# Designing a helical minibinder against a Kp4 domain protein

The site on this killer toxin Kp4 domain-containing protein from Sordariomycetes poses a problem of mixed chemistry. It consists largely of loops, where hydrophobic side chains alternate with positive charges and exposed backbone. A helical binder has to cover the former while finding polar partners for the latter.

Target sequence: MHLQQVTYISAIVALGLVSVSNGLGINCRGSSMCSTGDVLTAQNLRNSINGLPDDKYFKSGEHIACDPAGLANPIPWAPRIGGSICAFVQNKDGLNGKELKRLAQFIVDHGCKMCGSVPTDFPDKNDVKNGELTFNYVAKPKCREGLC

Starting binder, 77 residues: DYIDTLRRVRREWRQLFRQVRPGNRRPIAAAIRISIAEIQQGQQEDPDEPEEEAQLADEVIQELQQMLQQLEQQIAQ

Predicted complex (target, then binder):
């Protein structure tokens, strides 16, 4: 099992550095900070992605769309940075808007509320080894909300 | 911007810390740890961040660590 030795810097570092071929399929996993997002976050990201031109290209790691997070948390009176949950590609050079629209819908249909990932070859292959679209928390989003 | 966010978080923590009572020390200590982790994660995401931003993040982390240390000493008593 190679889920990066469960290091707790994994939310963004895992997104920027490593997603080893560990056999994960479509899932709703992410940073512990994902619980600070809105329950409609995945739908909001899908809706933003649906507005992309089909041929617009995004490189791996590039923030595509974001939804505010960090405003709802288990300690609601505590001051927070309030980052965002963003969509981005991992383990692949990039994807265009047409593929992003298709993949984002799968994350929503899977029942993910805030965070999650879908393999780029889903549903034909349910394995992230050839890339994935990911919704996950970032402390420094490229944009605060909407398409980046 | 992120600098304004760091300044807000520092200001709000200073205000909240003045209101700490024996009954809420543990949950406040837990919340401070979360805030420190958030700021550290931001530094890891952007190792080439502007020097002003990096310096402010370090200052906020240090201040929060001092608050946390004080709470932990009070909890141990």
């Amino acid at each position: 099992m190679h889920l990066q030795q469960v290091t707790y810097i994994s939310a963004i570092v895992a997104l920027g550095l490593v997603s080893v071929s560990n056999g994960l399929g479509i899932n709703c996993r992410g940073s512990s900070m994902c619980s600070t997002g809105d329950v409609l976050t995945a739908q909001n990201l899908r809706n933003s992605i649906n507005g992309l031109p089909d041929d617009k290209y995004f490189k791996s790691g590039e923030h595509i769309a974001c939804d505010p997070a960090g405003l709802a948390n288990p300690i609601p009176w505590a001051p927070r940075i309030g980052g965002s949950i963003c969509a981005f590609v991992q383990n692949k050079d990039g994807l265009n808007g047409k593929e992003l629209k298709r993949l984002a819908q799968f994350i929503v249909d899977h029942g993910c509320k805030m965070c999650g990932s879908v393999p780029t070859d889903f549903p034909d292959k349910n394995d992230v080894k050839n890339g994935e679209l990911t919704f996950n928390y970032v402390a420094k989003p490229k944009c605060r909300e909407g398409l980046c | 911007d992120y600098i304004d966010t760091l300044r807000r978080v520092r200001r709000e923590w200073r205000q909240l810390f003045r209101q700490v009572r024996p009954g809420n020390r543990r949950p406040i200590a837990a919340a401070i740890r979360i805030s420190i982790a958030e700021i550290q994660q931001g530094q890891q995401e952007d190792p080439d961040e502007p020097e002003e931003e990096a310096q402010l993040a370090d200052e906020v982390i240090q201040e929060l660590q001092q608050m946390l240390q004080q709470l932990e000493q009070q909890i141990a008593q």

Initially, binder helices 1 and 2 contact a target loop bearing Ile75, Trp77, Ala78, Pro79, Arg80 and Ile81. Binder Glu45, Asp46, Glu49 and Glu53 gather around a second target segment, Val138 to Lys140. Each step mutates the parent sequence, meaning the best binder so far. All structures and binding effects are computed estimates that experiments would have to confirm.

## 1. V9R/G42W

With V9R/G42W, computed binding goes down sharply. In the parent, Val9 of helix 1 packs against target Ile81, while Gly42 of helix 2 only grazes target Ala139 and Lys140. The variant has no reliable pose. A charge beside Ile81 or added bulk near Ala139 could be responsible, and the starting sequence remains the parent.

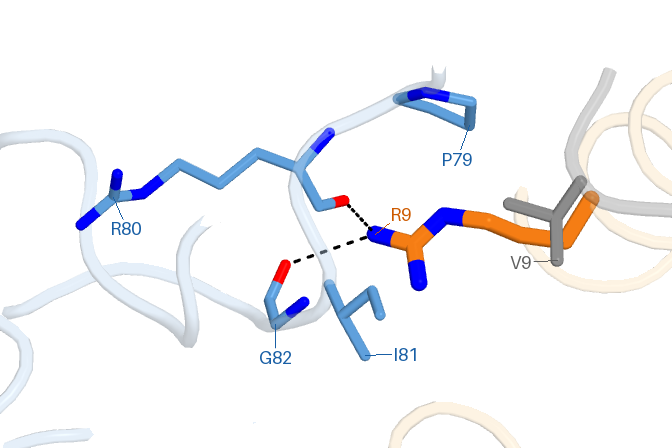
V9R near target Pro79, Arg80 and Ile81, with the old side chain gray, the new one orange and target residues blue. These views use one predicted model apiece and draw its polar contacts as dashes; the discussion ignores those that don't recur across predictions.

## 2. A31D/E45D

A31D/E45D leaves predicted binding essentially unchanged. In helix 2, Ala31 touches only target Ile75, whereas Asp31 also reaches Pro74 and Ala78, hydrogen-bonds to the Ile75 backbone and forms a salt bridge with Arg80. The shorter Asp45 keeps a hydrogen bond to the target Ala139 backbone but loses Val138 and Lys140. Binder Leu16 and Ile28 also leave target Trp77. Gains and losses may cancel, and neither mutation is kept.

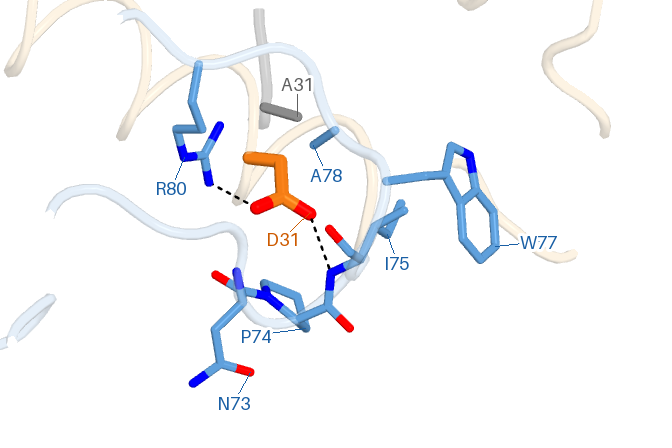
A31D among target Pro74, Ile75, Ala78 and Arg80.

## 3. Y2F/G42Q

The Y2F/G42Q variant is expected to be a much weaker binder. Tyr2, at the start of helix 1, lies against target Ile81 and Lys140 in the parent. Phenylalanine preserves its ring without the hydroxyl, while glutamine adds a side chain near target Ala139. No dependable complex emerges to separate these effects, and the pair is dropped.

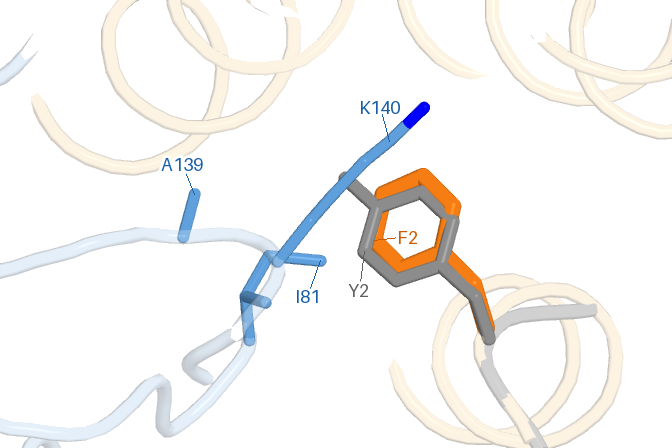
Y2F overlaid on the parent pose, with target Ile81, Ala139 and Lys140.

## 4. P27D/E53N

Predicted binding is greatly reduced by P27D/E53N. Pro27 of helix 2 originally brushes target Ile75 and Trp77, and Glu53 of helix 3 forms a salt bridge with target Lys140. The variant cannot be placed with confidence. Putting a charge beside hydrophobic residues while removing one from a salt bridge plausibly costs at both ends of the site. The parent stands.

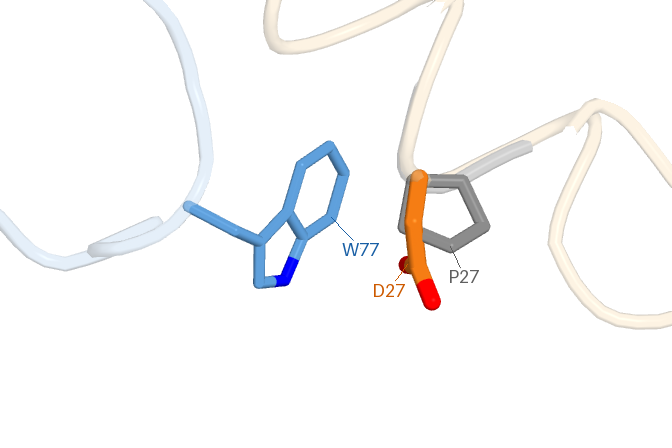
P27D overlaid on the parent pose beside target Trp77.

## 5. Y2P/A31L

Y2P/A31L also sends computed binding far down. Proline removes the ring that rests on target Ile81 and Lys140, and leucine enlarges the small side chain facing target Ile75. With the pose uncertain, lost packing and crowding are both possible explanations. Neither mutation is carried forward.

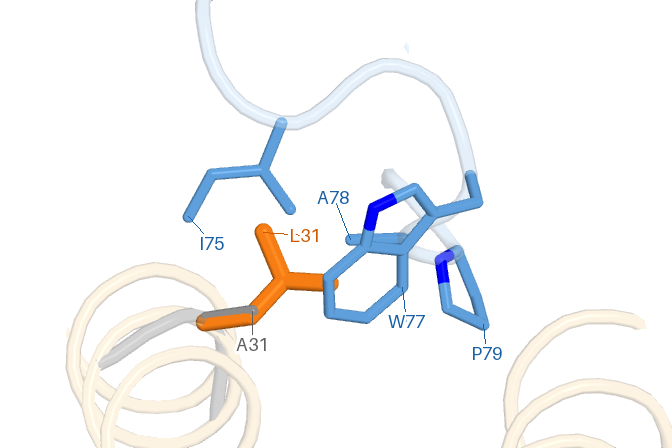
A31L overlaid on the parent pose, with target Ile75, Trp77, Ala78 and Pro79.

## 6. Y2D/G42Q

For Y2D/G42Q, predicted binding is again much reduced. Aspartate could in principle pair with target Lys140, but it cannot cover Ile81 as Tyr2 does, and no credible pose results. Because G42Q is shared with step 3, the glutamine could account for both losses. The parent is retained.

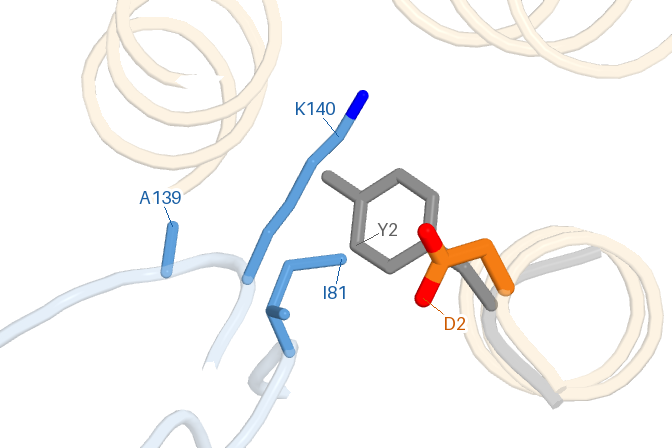
Y2D overlaid on the parent pose near target Ile81, Ala139 and Lys140.

## 7. R8Y/V9I

R8Y/V9I is expected to give a weaker binder. In helix 1, Arg8 hydrogen-bonds to the target Arg80 backbone, whereas Tyr8 packs against Pro79. Ile9 lacks the steady contact that Val9 makes with target Ile81.

The pose shifts, bringing binder Leu16, Gln19 and Pro27 against target Ile75, Trp77 and Pro74, respectively. Binder Tyr2 and Thr5 leave Ile81, and Trp13 leaves Pro79. The new packing apparently fails to replace the original grip, and the variant is set aside.

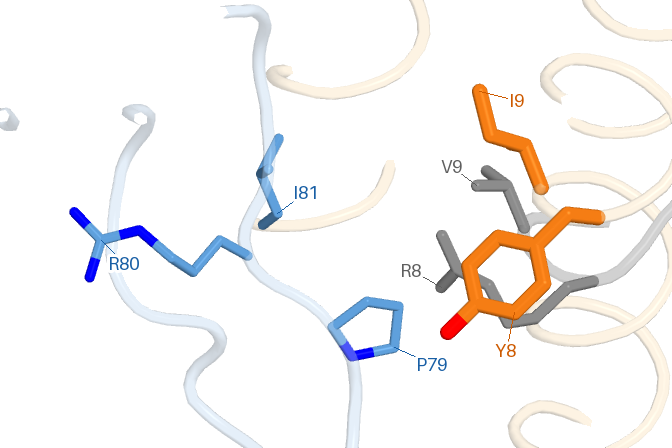
R8Y and V9I alongside target Pro79, Arg80 and Ile81.

## 8. Q41Y/G42W

Computed binding goes down with Q41Y/G42W. Tyr41 trades the contact of Gln41 with target Ala139 for packing on Met33 and Tyr137 and a hydrogen bond to Ser31. Trp42 lies against target Val138 and Ala139, so a large residue can be accommodated here.

However, binder Glu45 loses Val138 and its hydrogen bond to the Ala139 backbone, and binder Ile34 leaves target Arg80. The aromatic pair seems to displace more useful contacts than it supplies, and it is not adopted.

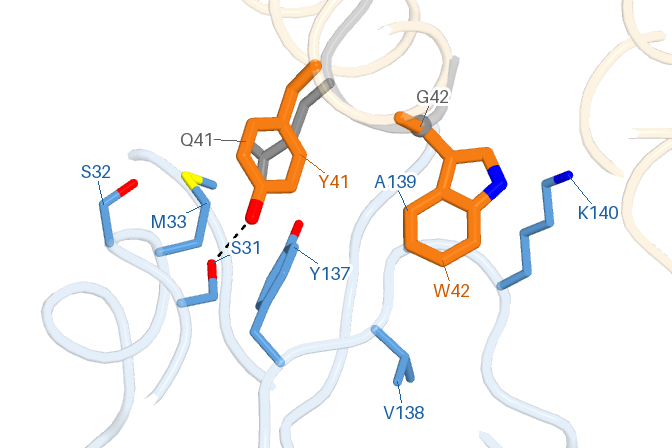
Q41Y and G42W with target Ser31, Met33 and Tyr137 to Lys140, the parent binder overlaid on the variant's pose.

## 9. T5D/A37Q

Predicted binding is improved by T5D/A37Q. In helix 2, Ala37 has no steady target contact, but the longer Gln37 reaches target Met33. In helix 1, Asp5 only skims the Ile81 that Thr5 packs against. Binder Pro27 gains target Ile75, while Ile28 loses Trp77.

The reach to Met33 may help, as may an acid near the helix's amino terminus, where negative charge is generally stabilizing. Neither mutation is tested alone, and both enter the parent sequence.

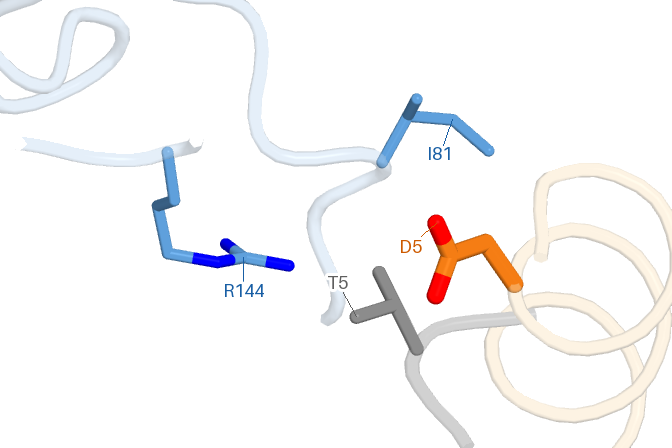
T5D with target Ile81 and Arg144.

## 10. V20I/S35L

With V20I/S35L, computed binding goes up. Ser35 of helix 2 donates a hydrogen bond to the target Pro79 backbone, whereas Leu35 packs against Arg80 and Ile81. Binder Asp5 now contacts Ile81 as well, although Glu38 loses its packing and backbone hydrogen bond there.

Hydrophobic cover for this loop may be worth more than the polar contacts surrendered. Loop position 20 has no steady target contact with either side chain, though an indirect contribution is possible. Both mutations are kept.

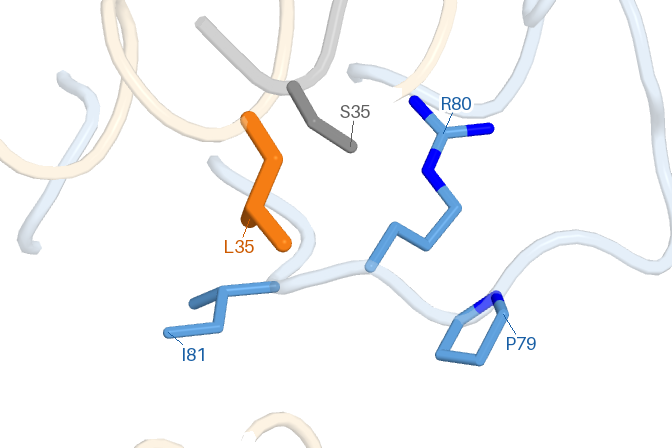
S35L beside target Pro79, Arg80 and Ile81.

## 11. I28A/I36L

The I28A/I36L variant is expected to be a stronger binder. Ile28, which contacts target Ile75 and Trp77 in the current parent, becomes an alanine that scarcely meets Trp77. Binder Asn24 and Pro27 now pack against that tryptophan, suggesting that the smaller residue lets the start of helix 2 settle around it.

Position 36 makes no steady target contact before or after, but leucine generally suits a helix better than isoleucine. This variant becomes the parent sequence.

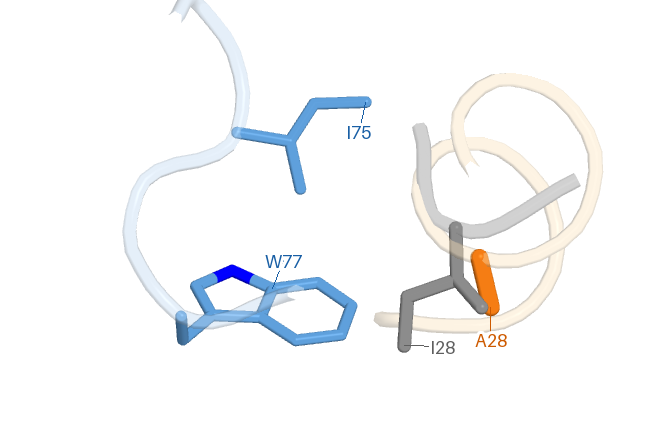
I28A next to target Ile75 and Trp77.

## 12. W13F/E45W

W13F/E45W lowers computed binding steeply. In the parent, Trp13 packs against target Ala78 and Pro79 and hydrogen-bonds to the Pro79 backbone, while Glu45 bonds to the backbone of Ala139 and Lys140. Phenylalanine lacks the indole NH, and tryptophan lacks the carboxylate. Losing either could explain the absence of a reliable pose, and the pair is discarded.

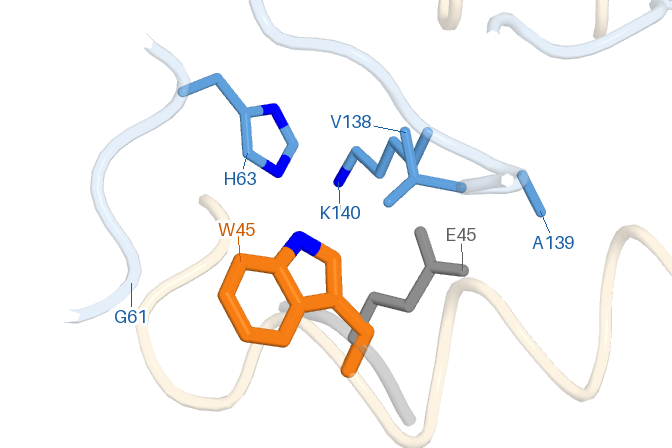
E45W overlaid on the parent pose, with target His63, Val138, Ala139 and Lys140.

## 13. E45R/E49R

Predicted binding is strongly reduced with E45R/E49R. Glu45 accepts hydrogen bonds from the target backbone, and Glu49, in the following binder loop, forms a salt bridge with target Lys140. Arginine can fill neither role and would be expected to repel the lysine. The binding geometry becomes uncertain, and the parent keeps both glutamates.

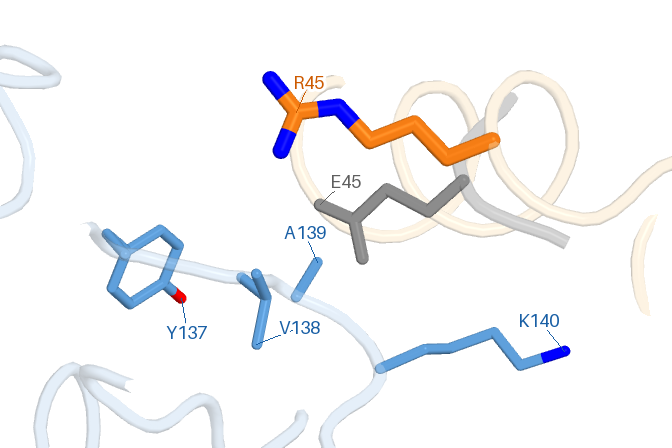
E45R near target Tyr137, Val138, Ala139 and Lys140.

## 14. N24M/E45R

N24M/E45R is likewise expected to be a far weaker binder. Met24 packs against target Trp77 just as Asn24 does. Arg45, however, holds none of the glutamate's contacts with target Val138, Ala139 and Lys140, and binder Gln41 also leaves Ala139. The lost contacts cluster around position 45, which points to the charge reversal without isolating it. Neither change is retained.

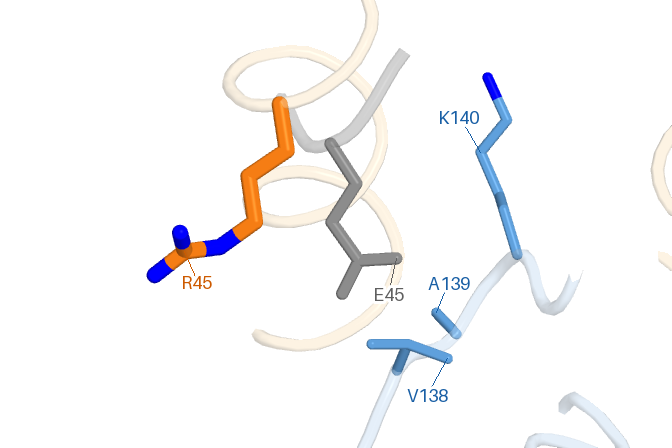
E45R with target Val138, Ala139 and Lys140.

## 15. L6F/E53W

Computed binding falls a long way with L6F/E53W. Leu6 of helix 1 packs against target Ile81 in the parent, and a rigid phenyl ring may fit less well. Tryptophan at position 53 removes a salt bridge to target Lys140. No trustworthy pose distinguishes these possibilities, so the parent continues as it is.

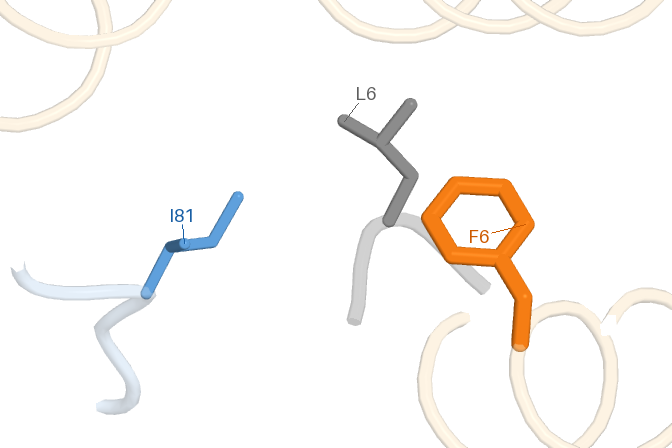
L6F overlaid on the parent pose beside target Ile81.

## 16. D5E/L6A

For D5E/L6A, predicted binding is severely reduced. Both parent residues contact target Ile81. Glutamate preserves the charge at position 5, while alanine removes most of the hydrophobic side chain at position 6. The latter seems the likelier cause, although the variant has no settled pose to confirm it. The mutations are not kept.

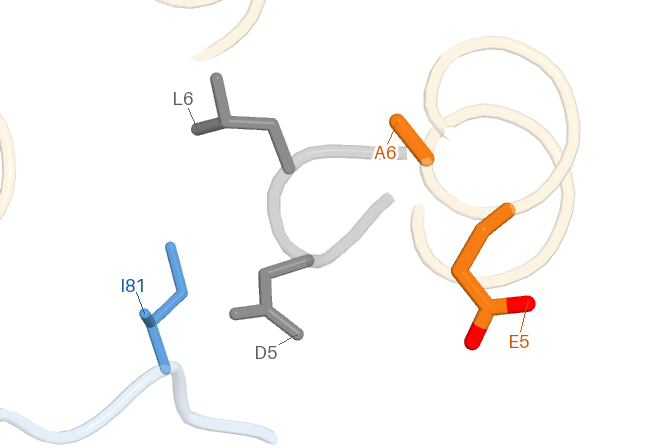
D5E and L6A overlaid on the parent pose near target Ile81.

## 17. A28Y/E53Q

With A28Y/E53Q, computed binding goes down markedly. Tyrosine adds bulk where Ala28 leaves room near target Trp77, and glutamine neutralizes a partner of target Lys140. The pose is again unreliable. Every Glu53 replacement tried accompanies a large predicted loss, consistent with a need for its charge, but each comes with a second mutation. The parent is unchanged.

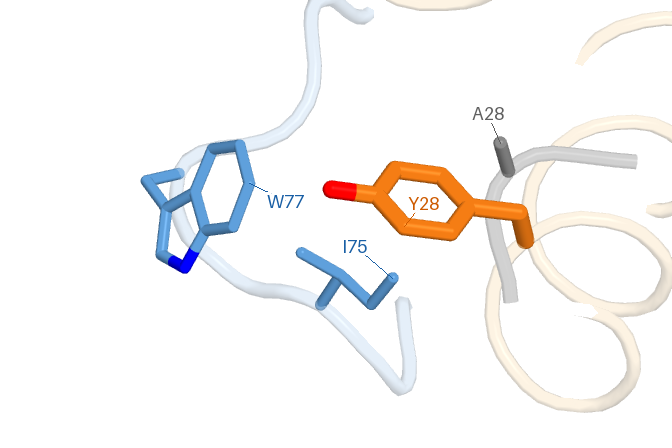
A28Y with target Ile75 and Trp77.

## Final design and target preferences

The best design is that of step 11, carrying T5D/V20I/I28A/S35L/I36L/A37Q. Its interface is modelled with confidence, and its predicted binding is far better than that of the starting binder.

Final sequence: DYIDDLRRVRREWRQLFRQIRPGNRRPAAAAIRILLQEIQQGQQEDPDEPEEEAQLADEVIQELQQMLQQLEQQIAQ

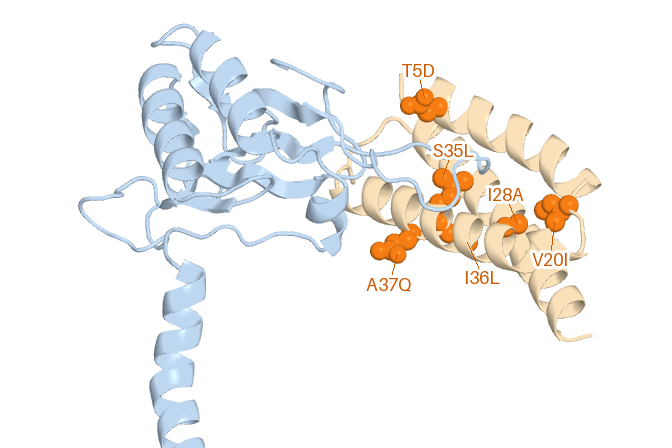
The whole final complex, with the target pale blue, the binder pale orange and side chains that differ from the start as orange spheres.

The predictions favor close, largely hydrophobic cover of target Ile81, supplied by binder Tyr2, Leu6, Val9, Leu35 and Ile39, with Asp5 alongside. Binder Arg8 and Trp13 provide hydrogen-bond donors for the backbone of target Arg80 and Pro79. Around target Ile75 and Trp77, small alanines at binder positions 28 and 31 accompany packing by Leu16, Asn24 and Pro27. The Gln37 contact with target Met33 is absent from the final interface, where binder Glu38 hydrogen-bonds to target Tyr137.

At the second segment, the predictions favor acids: binder Glu45 for the backbone of target Ala139 and Lys140, and Asp46, Glu49 and Glu53 for the lysine's charge. They disfavor neutralizing or reversing this cluster, adding a side chain at binder Gly42, reshaping the hydrophobic residues around target Ile81 in helix 1, and placing bulky residues at binder positions 28 and 31. Since all mutations are tested in pairs, these preferences are inferred from the pattern across steps.